The target was a NIPSNAP family protein from a Chloroflexota bacterium, and the sequence used may represent one domain of it. Its binding site consisted mainly of a helical surface, together with an adjoining loop and a few strand residues.

Target sequence: MIYEMRVYICAPGRIAALHNRFRTTTTRKFREHGVKVIGYWTDKYGESNRLTYIVQWKDEAERTAKWGAFGSDPEWLAARAASEAPENGGPIVANVINTLMTPTDYSELQ

Starting design, a 79-residue minibinder: SDDDEELEKEVEKRLRKMLREVKRAFKKNPKSFEKMQLLTMFKHNGKNWVLVLFVKYNPKTDKFKFEVVFMEYDPNKPY

Predicted starting complex, target first:
């Protein structure tokens, strides 16, 4: 398996809107498109404006296909647009850090 | 720049089409019209764009509210 760590860095004051979008839309769309998330985390110590989650992929081909399908899903794009509309507070995410990872031989997840 | 002008023209064209769709939908059933959401996606110079029009109608004031969101998206780097 390969794993993708995604760190969302929110604009000031916008982390709650990101959580709301994940609760109401993003996690459902992940399930619909077969995007398997290991977990979602916020910093206990560190930065207050970050969301971290890890996706499990069989290989890069699965990653490319499923990200392509999710990332171009009109329902999800509409939800992203709504969450970032000027009336709803504007842009939420300042940056997303992607790290594509392979497990070490001592990891329980392989 | 010339690319920015071409992109603006494409956006205007798509917005005009969306506004015509809103007019038709409202005219068809004005008593039940409350809100409408229209979305179009297109490529321009190798980039993917999404344009969304949010429409709300208040029958008590006979007023529409429009909100337009125009954003780039990358299917391979979802946000």
């Amino acid at each position: 398996m390969i794993y993708e760590m995604r760190v969302y860095i929110c604009a000031p004051g916008r982390i709650a809107a990101l959580h709301n979008r994940f609760r109401t839309t993003t996690t459902r769309k992940f399930r619909e498109h077969g995007v398997k998330v290991i977990g979602y985390w916020t910093d206990k110590y560190g930065e207050s404006n970050r969301l971290t989650y890890i996706v499990q992929w069989k290989d890069e081909a699965e990653r490319t296909a499923k990200w392509g399908a999710f990332g171009s899903d009109p329902e999800w794009l509409a939800a992203r647009a709504a969450s970032e509309a000027p009336e709803n507070g504007g842009p939420i995410v300042a940056n997303v850090i992607n790290t594509l990872m392979t497990p070490t031989d001592y990891s329980e997840l392989q | 720049s010339d690319d920015d002008e071409e992109l603006e023209k494409e956006v205007e064209k798509r917005l005009r089409k969306m506004l015509r769709e809103v007019k038709r939908a409202f005219k068809k059933n004005p008593k039940s019209f409350e809100k409408m959401q229209l979305l179009t996606m297109f490529k321009h110079n190798g980039k993917n764009w999404v344009l969304v029009l949010f429409v709300k109608y208040n029958p008590k004031t006979d007023k529409f509210k429009f909100e337009v969101v125009f954003m780039e998206y990358d299917p391979n780097k979802p946000y």

All structures and outcomes described here were computed, and no binding was measured.

In the starting model, three binder strands lay against the target's helical surface. Binder residues Leu39, Met41, Val52, Phe54, Val69 and Met71 covered a largely nonpolar stretch from target Ser72 to Ala85, while binder Glu67 met target Glu87. The binder's terminal loop, Tyr73 to Tyr79, extended toward target Trp67, Arg6 and Tyr8. Each round applied one or more changes to the parent sequence, meaning the best binder up to that point, and a variant replaced it only after a predicted gain.

## Round 1: Y79F

Y79F removed the hydroxyl from the binder's last residue, which had rested against target Arg80 and Val93 and hydrogen-bonded through its backbone to target Tyr8. The result was a predicted loss. Phe79 touched only target Val96, suggesting that even this small change had reseated the end of the chain.

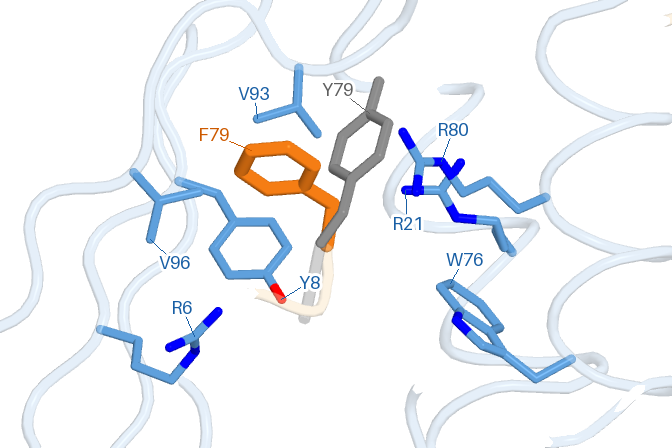
Y79F near target Tyr8, Arg80, Val93 and Val96, with the old side chain in gray, the new one in orange and target residues in blue. These views use one predicted model apiece and draw its polar contacts as dashes; the text goes by what most predictions agree on, which may be fewer bonds.

## Round 2: V52I+K77V

Binder Val52, on the second strand, had contacted target Ala81, while Lys77 in the binder's loop only grazed target Arg6. Changing them to isoleucine and valine brought a large predicted loss. The variant could not be placed reliably on the target. Isoleucine may have crowded the helix, or valine may have constrained the loop, but the effects were not separated.

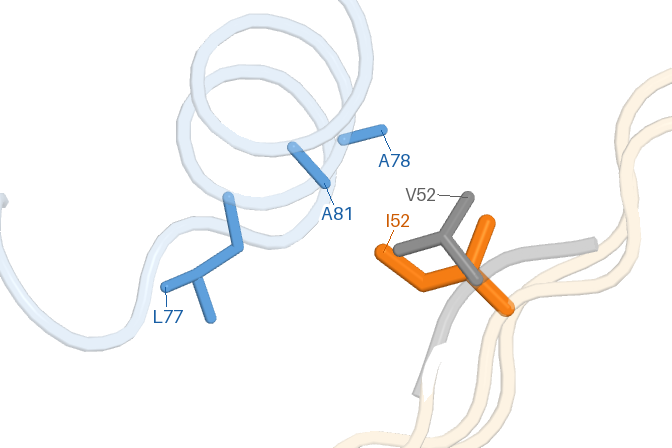
V52I beside target Leu77, Ala78 and Ala81.

## Round 3: K65N+E67K

Both changes fell on the binder's third strand near target Glu87. Lys65 had made marginal contact with it, whereas Glu67 lay against it and hydrogen-bonded to its backbone despite their like charges. A large loss was predicted. No dependable binding arrangement emerged, possibly because lysine could not reproduce the glutamate's hydrogen bond.

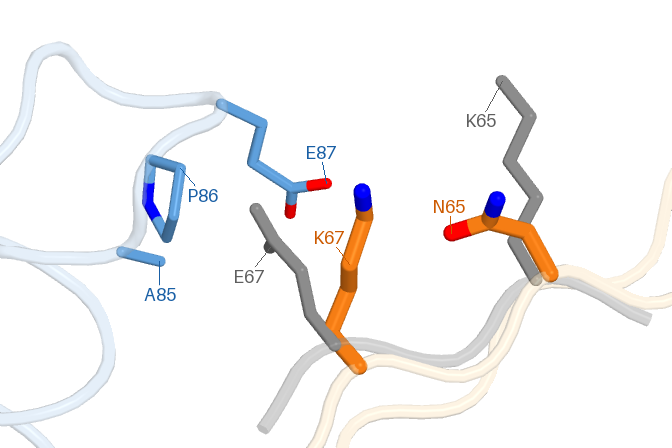
K65N+E67K with target Ala85, Pro86 and Glu87.

## Round 4: E67R

E67R reversed the charge of the binder residue that hydrogen-bonded to the backbone of target Glu87. This single change produced a large predicted loss and left the binder's position uncertain. Glutamate can accept a hydrogen bond from a backbone amide and arginine cannot, so that bond may have mattered more than charge complementarity.

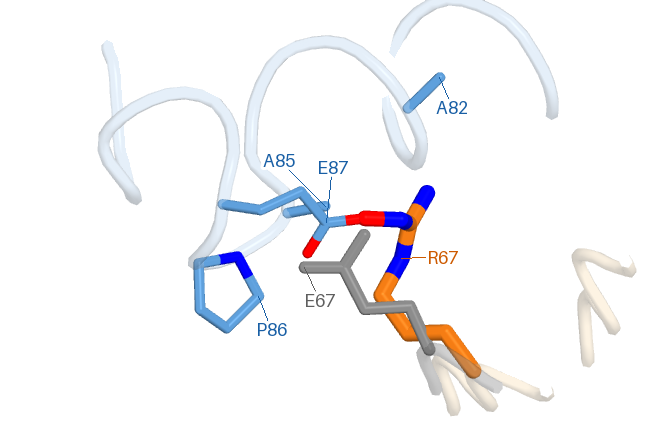
E67R alongside target Ala82, Ala85, Pro86 and Glu87.

## Round 5: E72Y

Tyrosine replaced Glu72, which ended the binder's third strand and only brushed target Arg80. The variant showed a predicted loss. The backbone of Tyr72 hydrogen-bonded to target Arg80, and binder Val50 and Tyr73 gained contacts with target Leu77 and Gly71, respectively, while binder Met41 left target Pro74. These contacts offered no clear explanation for the loss.

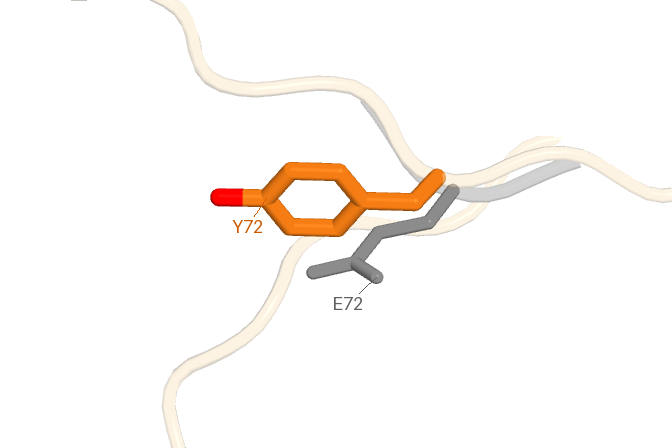
E72Y, with no target residue near enough to be drawn.

## Round 6: Y73E

At the start of the binder's terminal loop, Tyr73 had lain against target Ser72 and Leu77. Its change to glutamate led to a large predicted loss, with no well-defined complex. The ring probably supplied nonpolar cover for the target leucine that a charged carboxylate could not.

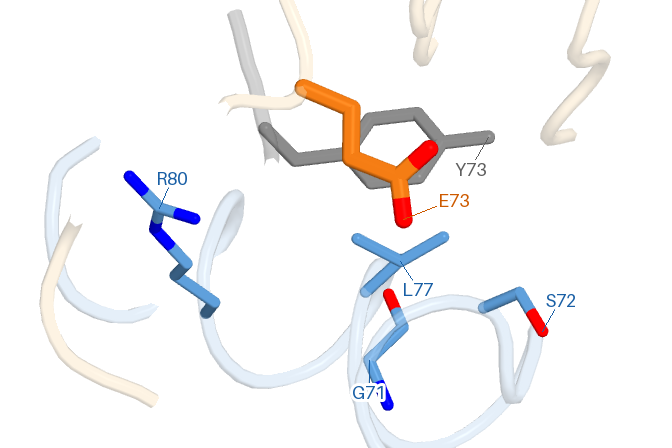
Y73E among target Gly71, Ser72, Leu77 and Arg80.

## Round 7: V52F+E67R

This round enlarged binder Val52, which touched target Ala81, and put arginine in place of binder Glu67, the partner of target Glu87. The predicted loss was large, and the new contacts could not be assigned. E67R had been similarly costly alone, so the phenylalanine's contribution remained unknown.

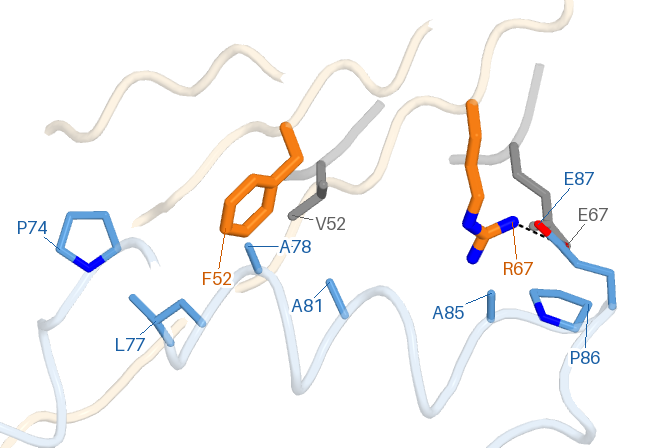
V52F+E67R with target Leu77, Ala81, Ala85 and Glu87.

## Round 8: F54K

Phe54, on the binder's second strand, had covered target Ala81 and Ala82. Lysine in its place gave a large predicted loss. The binder no longer had a reliable placement, probably because the alanines offered a nonpolar surface suited to a ring and nothing to compensate a buried charge.

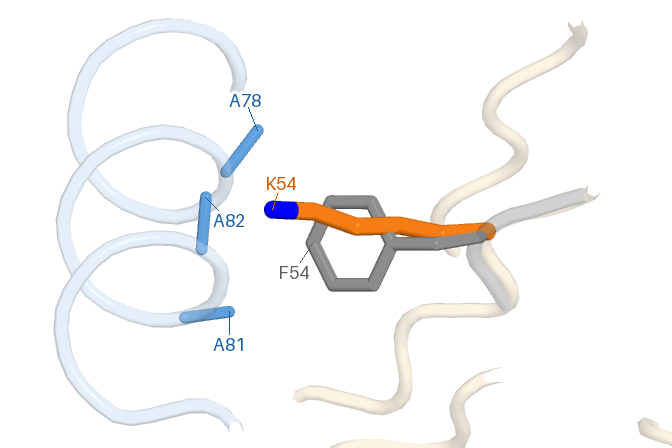
F54K next to target Ala78, Ala81 and Ala82.

## Round 9: Q37W+F54Y

Tryptophan replaced Gln37 on the binder's first strand, which had lightly touched target Ala78, and tyrosine replaced binder Phe54 over target Ala81 and Ala82. Together they caused a large predicted loss and left the interface unresolved. Either the bulky indole or the added hydroxyl could have fitted poorly against these alanines.

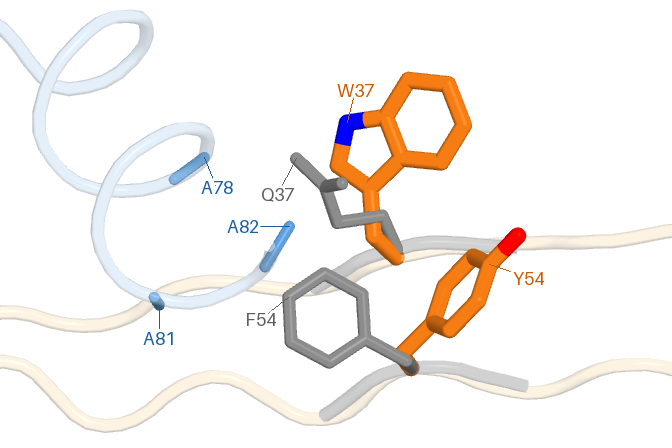
Q37W+F54Y with target Ala78, Ala81 and Ala82.

## Round 10: L39F+E67M

Binder Leu39, on the first strand against target Pro74, Leu77 and Ala78, became phenylalanine, and binder Glu67, beside target Glu87, became methionine. A large predicted loss followed, without a trustworthy bound structure. The ring may have been too large, and methionine was unlikely to keep the hydrogen bond, but neither change was tested alone.

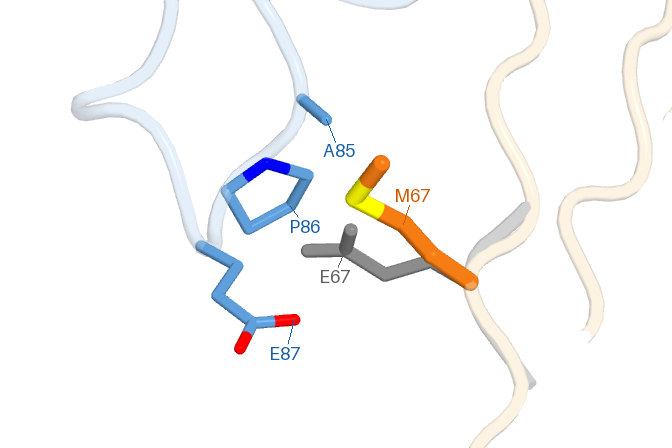
E67M near target Ala85, Pro86 and Glu87.

## Round 11: F54H+E67R

Histidine replaced binder Phe54 at target Ala81 and Ala82, and arginine replaced binder Glu67 at target Glu87. The pair incurred a large predicted loss, and its binding geometry was uncertain. A smaller, more polar ring plausibly suited the alanines less well, although E67R alone could have accounted for the outcome.

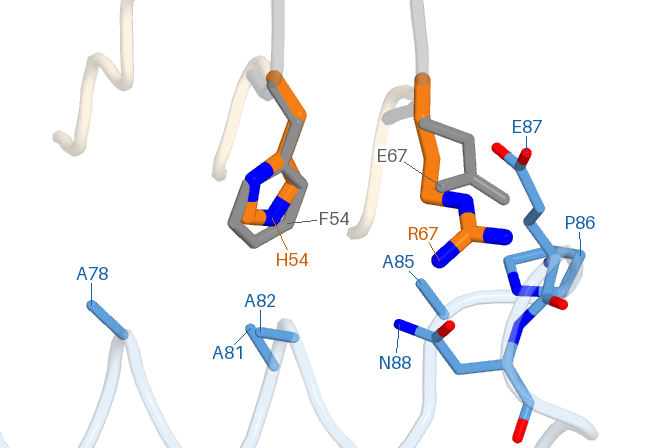
F54H+E67R beside target Ala81, Ala82, Pro86 and Glu87.

## Round 12: L39Q+P78W

Binder Leu39 had covered target Pro74, Leu77 and Ala78. Pro78, in the binder's loop, had nestled against target Arg6, Trp67 and Phe70, with its backbone hydrogen-bonded to that arginine. Changing them to glutamine and tryptophan resulted in a large predicted loss. No reliable contacts could be read, but added polarity on the strand or added bulk in the loop could each have been responsible.

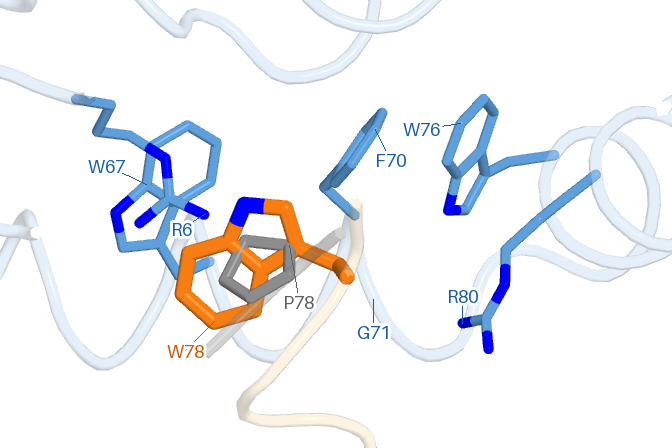
P78W among target Arg6, Trp67, Phe70 and Trp76.

## Round 13: F26H+N76L

Phe26, in the binder's first helix, had no consistent target contact, and Asn76 in its loop only skimmed target Arg63, Thr64 and Trp67. Histidine and leucine at these positions yielded a predicted gain, and both entered the parent sequence. Leu76 settled against target Thr64, His26 still made no steady contact, and binder Leu39 lost touch with target Leu77. Nonpolar contact with the threonine was a plausible source of the gain, though an indirect effect of F26H was not excluded.

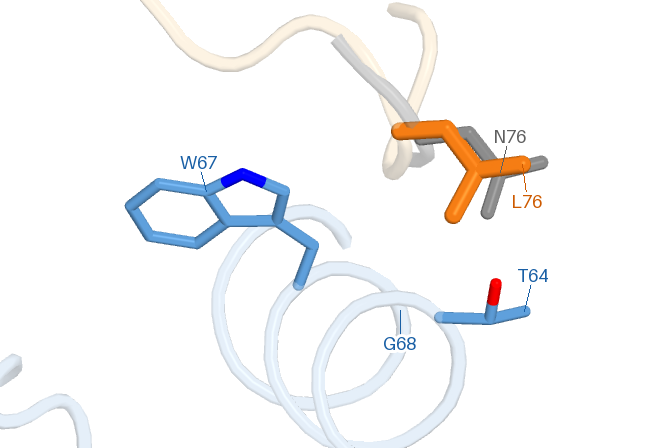
N76L with target Thr64, Trp67 and Gly68.

## Round 14: E67R+E72D

In the new parent sequence, binder Glu67 touched target Pro86 and Glu87 and hydrogen-bonded to the latter's backbone, while binder Glu72 grazed target Arg80. Changing them to arginine and aspartate gave a predicted loss. Arg67 formed a salt bridge with target Glu87, and the Asp72 backbone bonded to target Arg80. However, binder Lys56 lost its own salt bridge to target Glu87, and binder Tyr79 exchanged its hydrogen bond to target Tyr8 for packing. The arginine may therefore have merely displaced an existing charge pair.

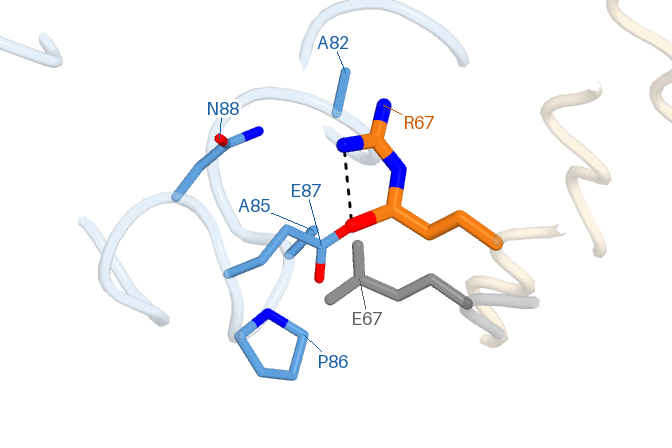
E67R near target Ala85, Pro86, Glu87 and Asn88.

## Round 15: M71T+Y79I

Met71, on the binder's third strand, had contacted target Leu77, Arg80 and Ala81. Binder Tyr79 had touched target Arg80, Val93 and Val96, with backbone hydrogen bonds to target Tyr8 and Arg21. With threonine and isoleucine in their places, the prediction was essentially unchanged, and the parent sequence was retained. Thr71 hydrogen-bonded to target Arg80, Ile79 kept the contacts with target Arg21 and Val93, and binder Leu39 regained target Leu77. The added interactions may have offset those lost.

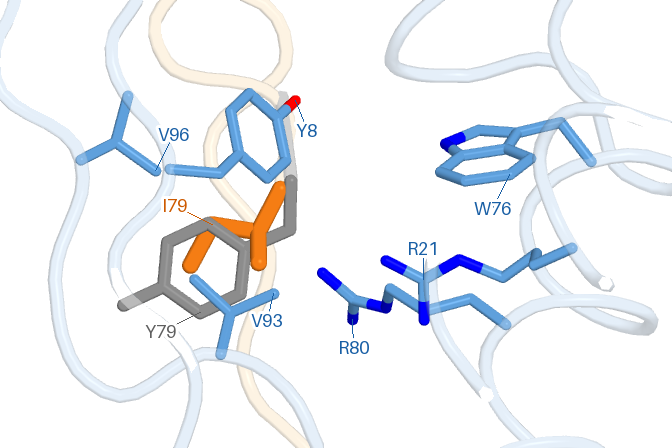
Y79I among target Tyr8, Arg21, Arg80 and Val93.

## Round 16: E67M+Y79W

Methionine replaced binder Glu67 at target Pro86 and Glu87, and tryptophan replaced binder Tyr79 at target Tyr8, Arg21, Arg80, Val93 and Val96. The outcome was a large predicted loss. Met67 touched target Ala85 and Glu87 without a hydrogen bond, while Trp79 kept both valine contacts and bonded through its backbone to target Arg80. Binder Lys56, Val69 and Pro78 lost, respectively, a salt bridge to target Glu87 and packing against target Ala85 and Arg6, suggesting that both ends of the interface were disturbed.

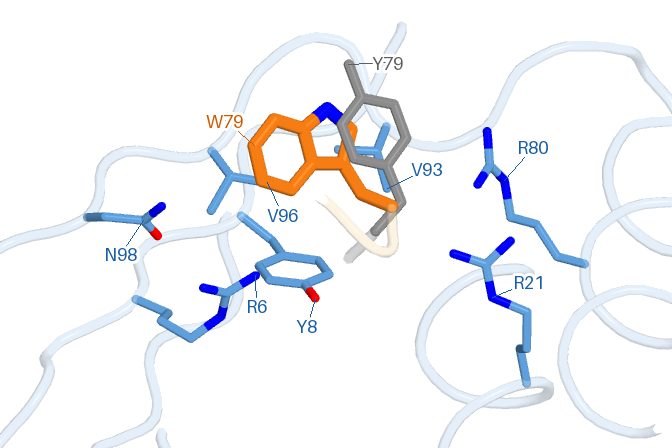
Y79W with target Tyr8, Arg80, Val93 and Val96.

## Round 17: K77N

Lys77, in the binder's loop, had made only glancing contact with target Arg6. Its change to asparagine produced a predicted gain and was carried forward. Asn77 hydrogen-bonded to target Arg6, probably benefiting from being a neutral acceptor where there had been a like charge. Nearby, binder Pro78 stopped packing against that arginine, and binder Tyr79 left target Arg80 and traded its hydrogen bond to target Tyr8 for packing.

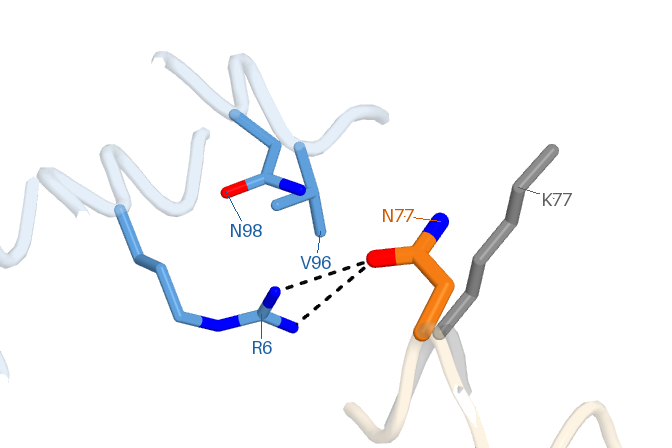
K77N beside target Arg6, Val96 and Asn98.

## Round 18: E67T+Y79R

Binder Glu67 still lay against target Glu87 and bonded to its backbone, while binder Tyr79 touched target Tyr8, Val93 and Val96 and bonded through its own backbone to target Arg21. A gain was predicted for threonine and arginine at these positions, and both were kept. Thr67 touched and hydrogen-bonded to target Glu87, although binder Lys56 and Lys65 lost their salt bridges to it. Arg79 retained the bond to target Arg21 and added one to the backbone of target Ala94. Relief of charge repulsion, the new hydrogen bond, or both could explain the gain.

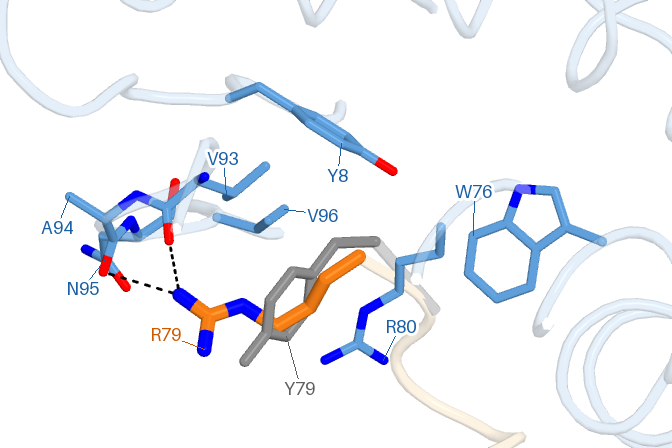
Y79R near target Tyr8, Val93, Ala94 and Val96.

## The resulting design

The best design carried F26H+E67T+N76L+K77N+Y79R. It showed a large predicted gain over the starting design and a confidently modelled interface.

Final sequence: SDDDEELEKEVEKRLRKMLREVKRAHKKNPKSFEKMQLLTMFKHNGKNWVLVLFVKYNPKTDKFKFTVVFMEYDPLNPR

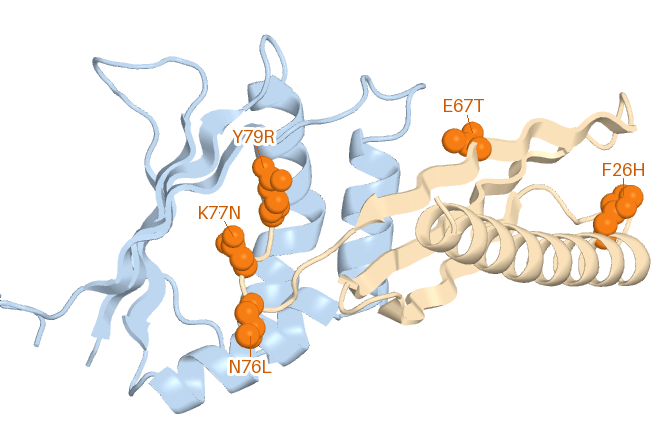
The whole final complex, with the target in pale blue, the binder in pale orange and side chains that differ from the start as orange spheres.

## What the predictions favored

The predictions favored a nonpolar sheet face over target Pro74 to Ala85, supplied by binder Leu39, Met41, Val52, Phe54, Val69 and Met71 and extended by Tyr73. Single changes most directly supported keeping the aromatic rings at binder positions 54 and 73. Position 71 tolerated threonine in a paired change.

Opposite target Glu87, the favored residues at binder position 67 were hydrogen-bond acceptors, glutamate or threonine. In the binder's terminal loop, the preferred arrangement placed Leu76 on target Thor64, neutral Asn77 at target Arg6, compact Pro78 against target Trp67, Phe70 and Trp76, and Arg79 within reach of the target Ala94 backbone. Of the retained changes, only K77N was tested alone.

The predictions argued against lysine at binder position 54, glutamate at 73, tyrosine at 72 and phenylalanine at 79. Larger residues at 37, 39, 52 and 78, and lysine or methionine at 67, also fared poorly, though only in combinations. Arginine at 67 was disfavored in every variant that carried it, despite the negative charge on the target nearby.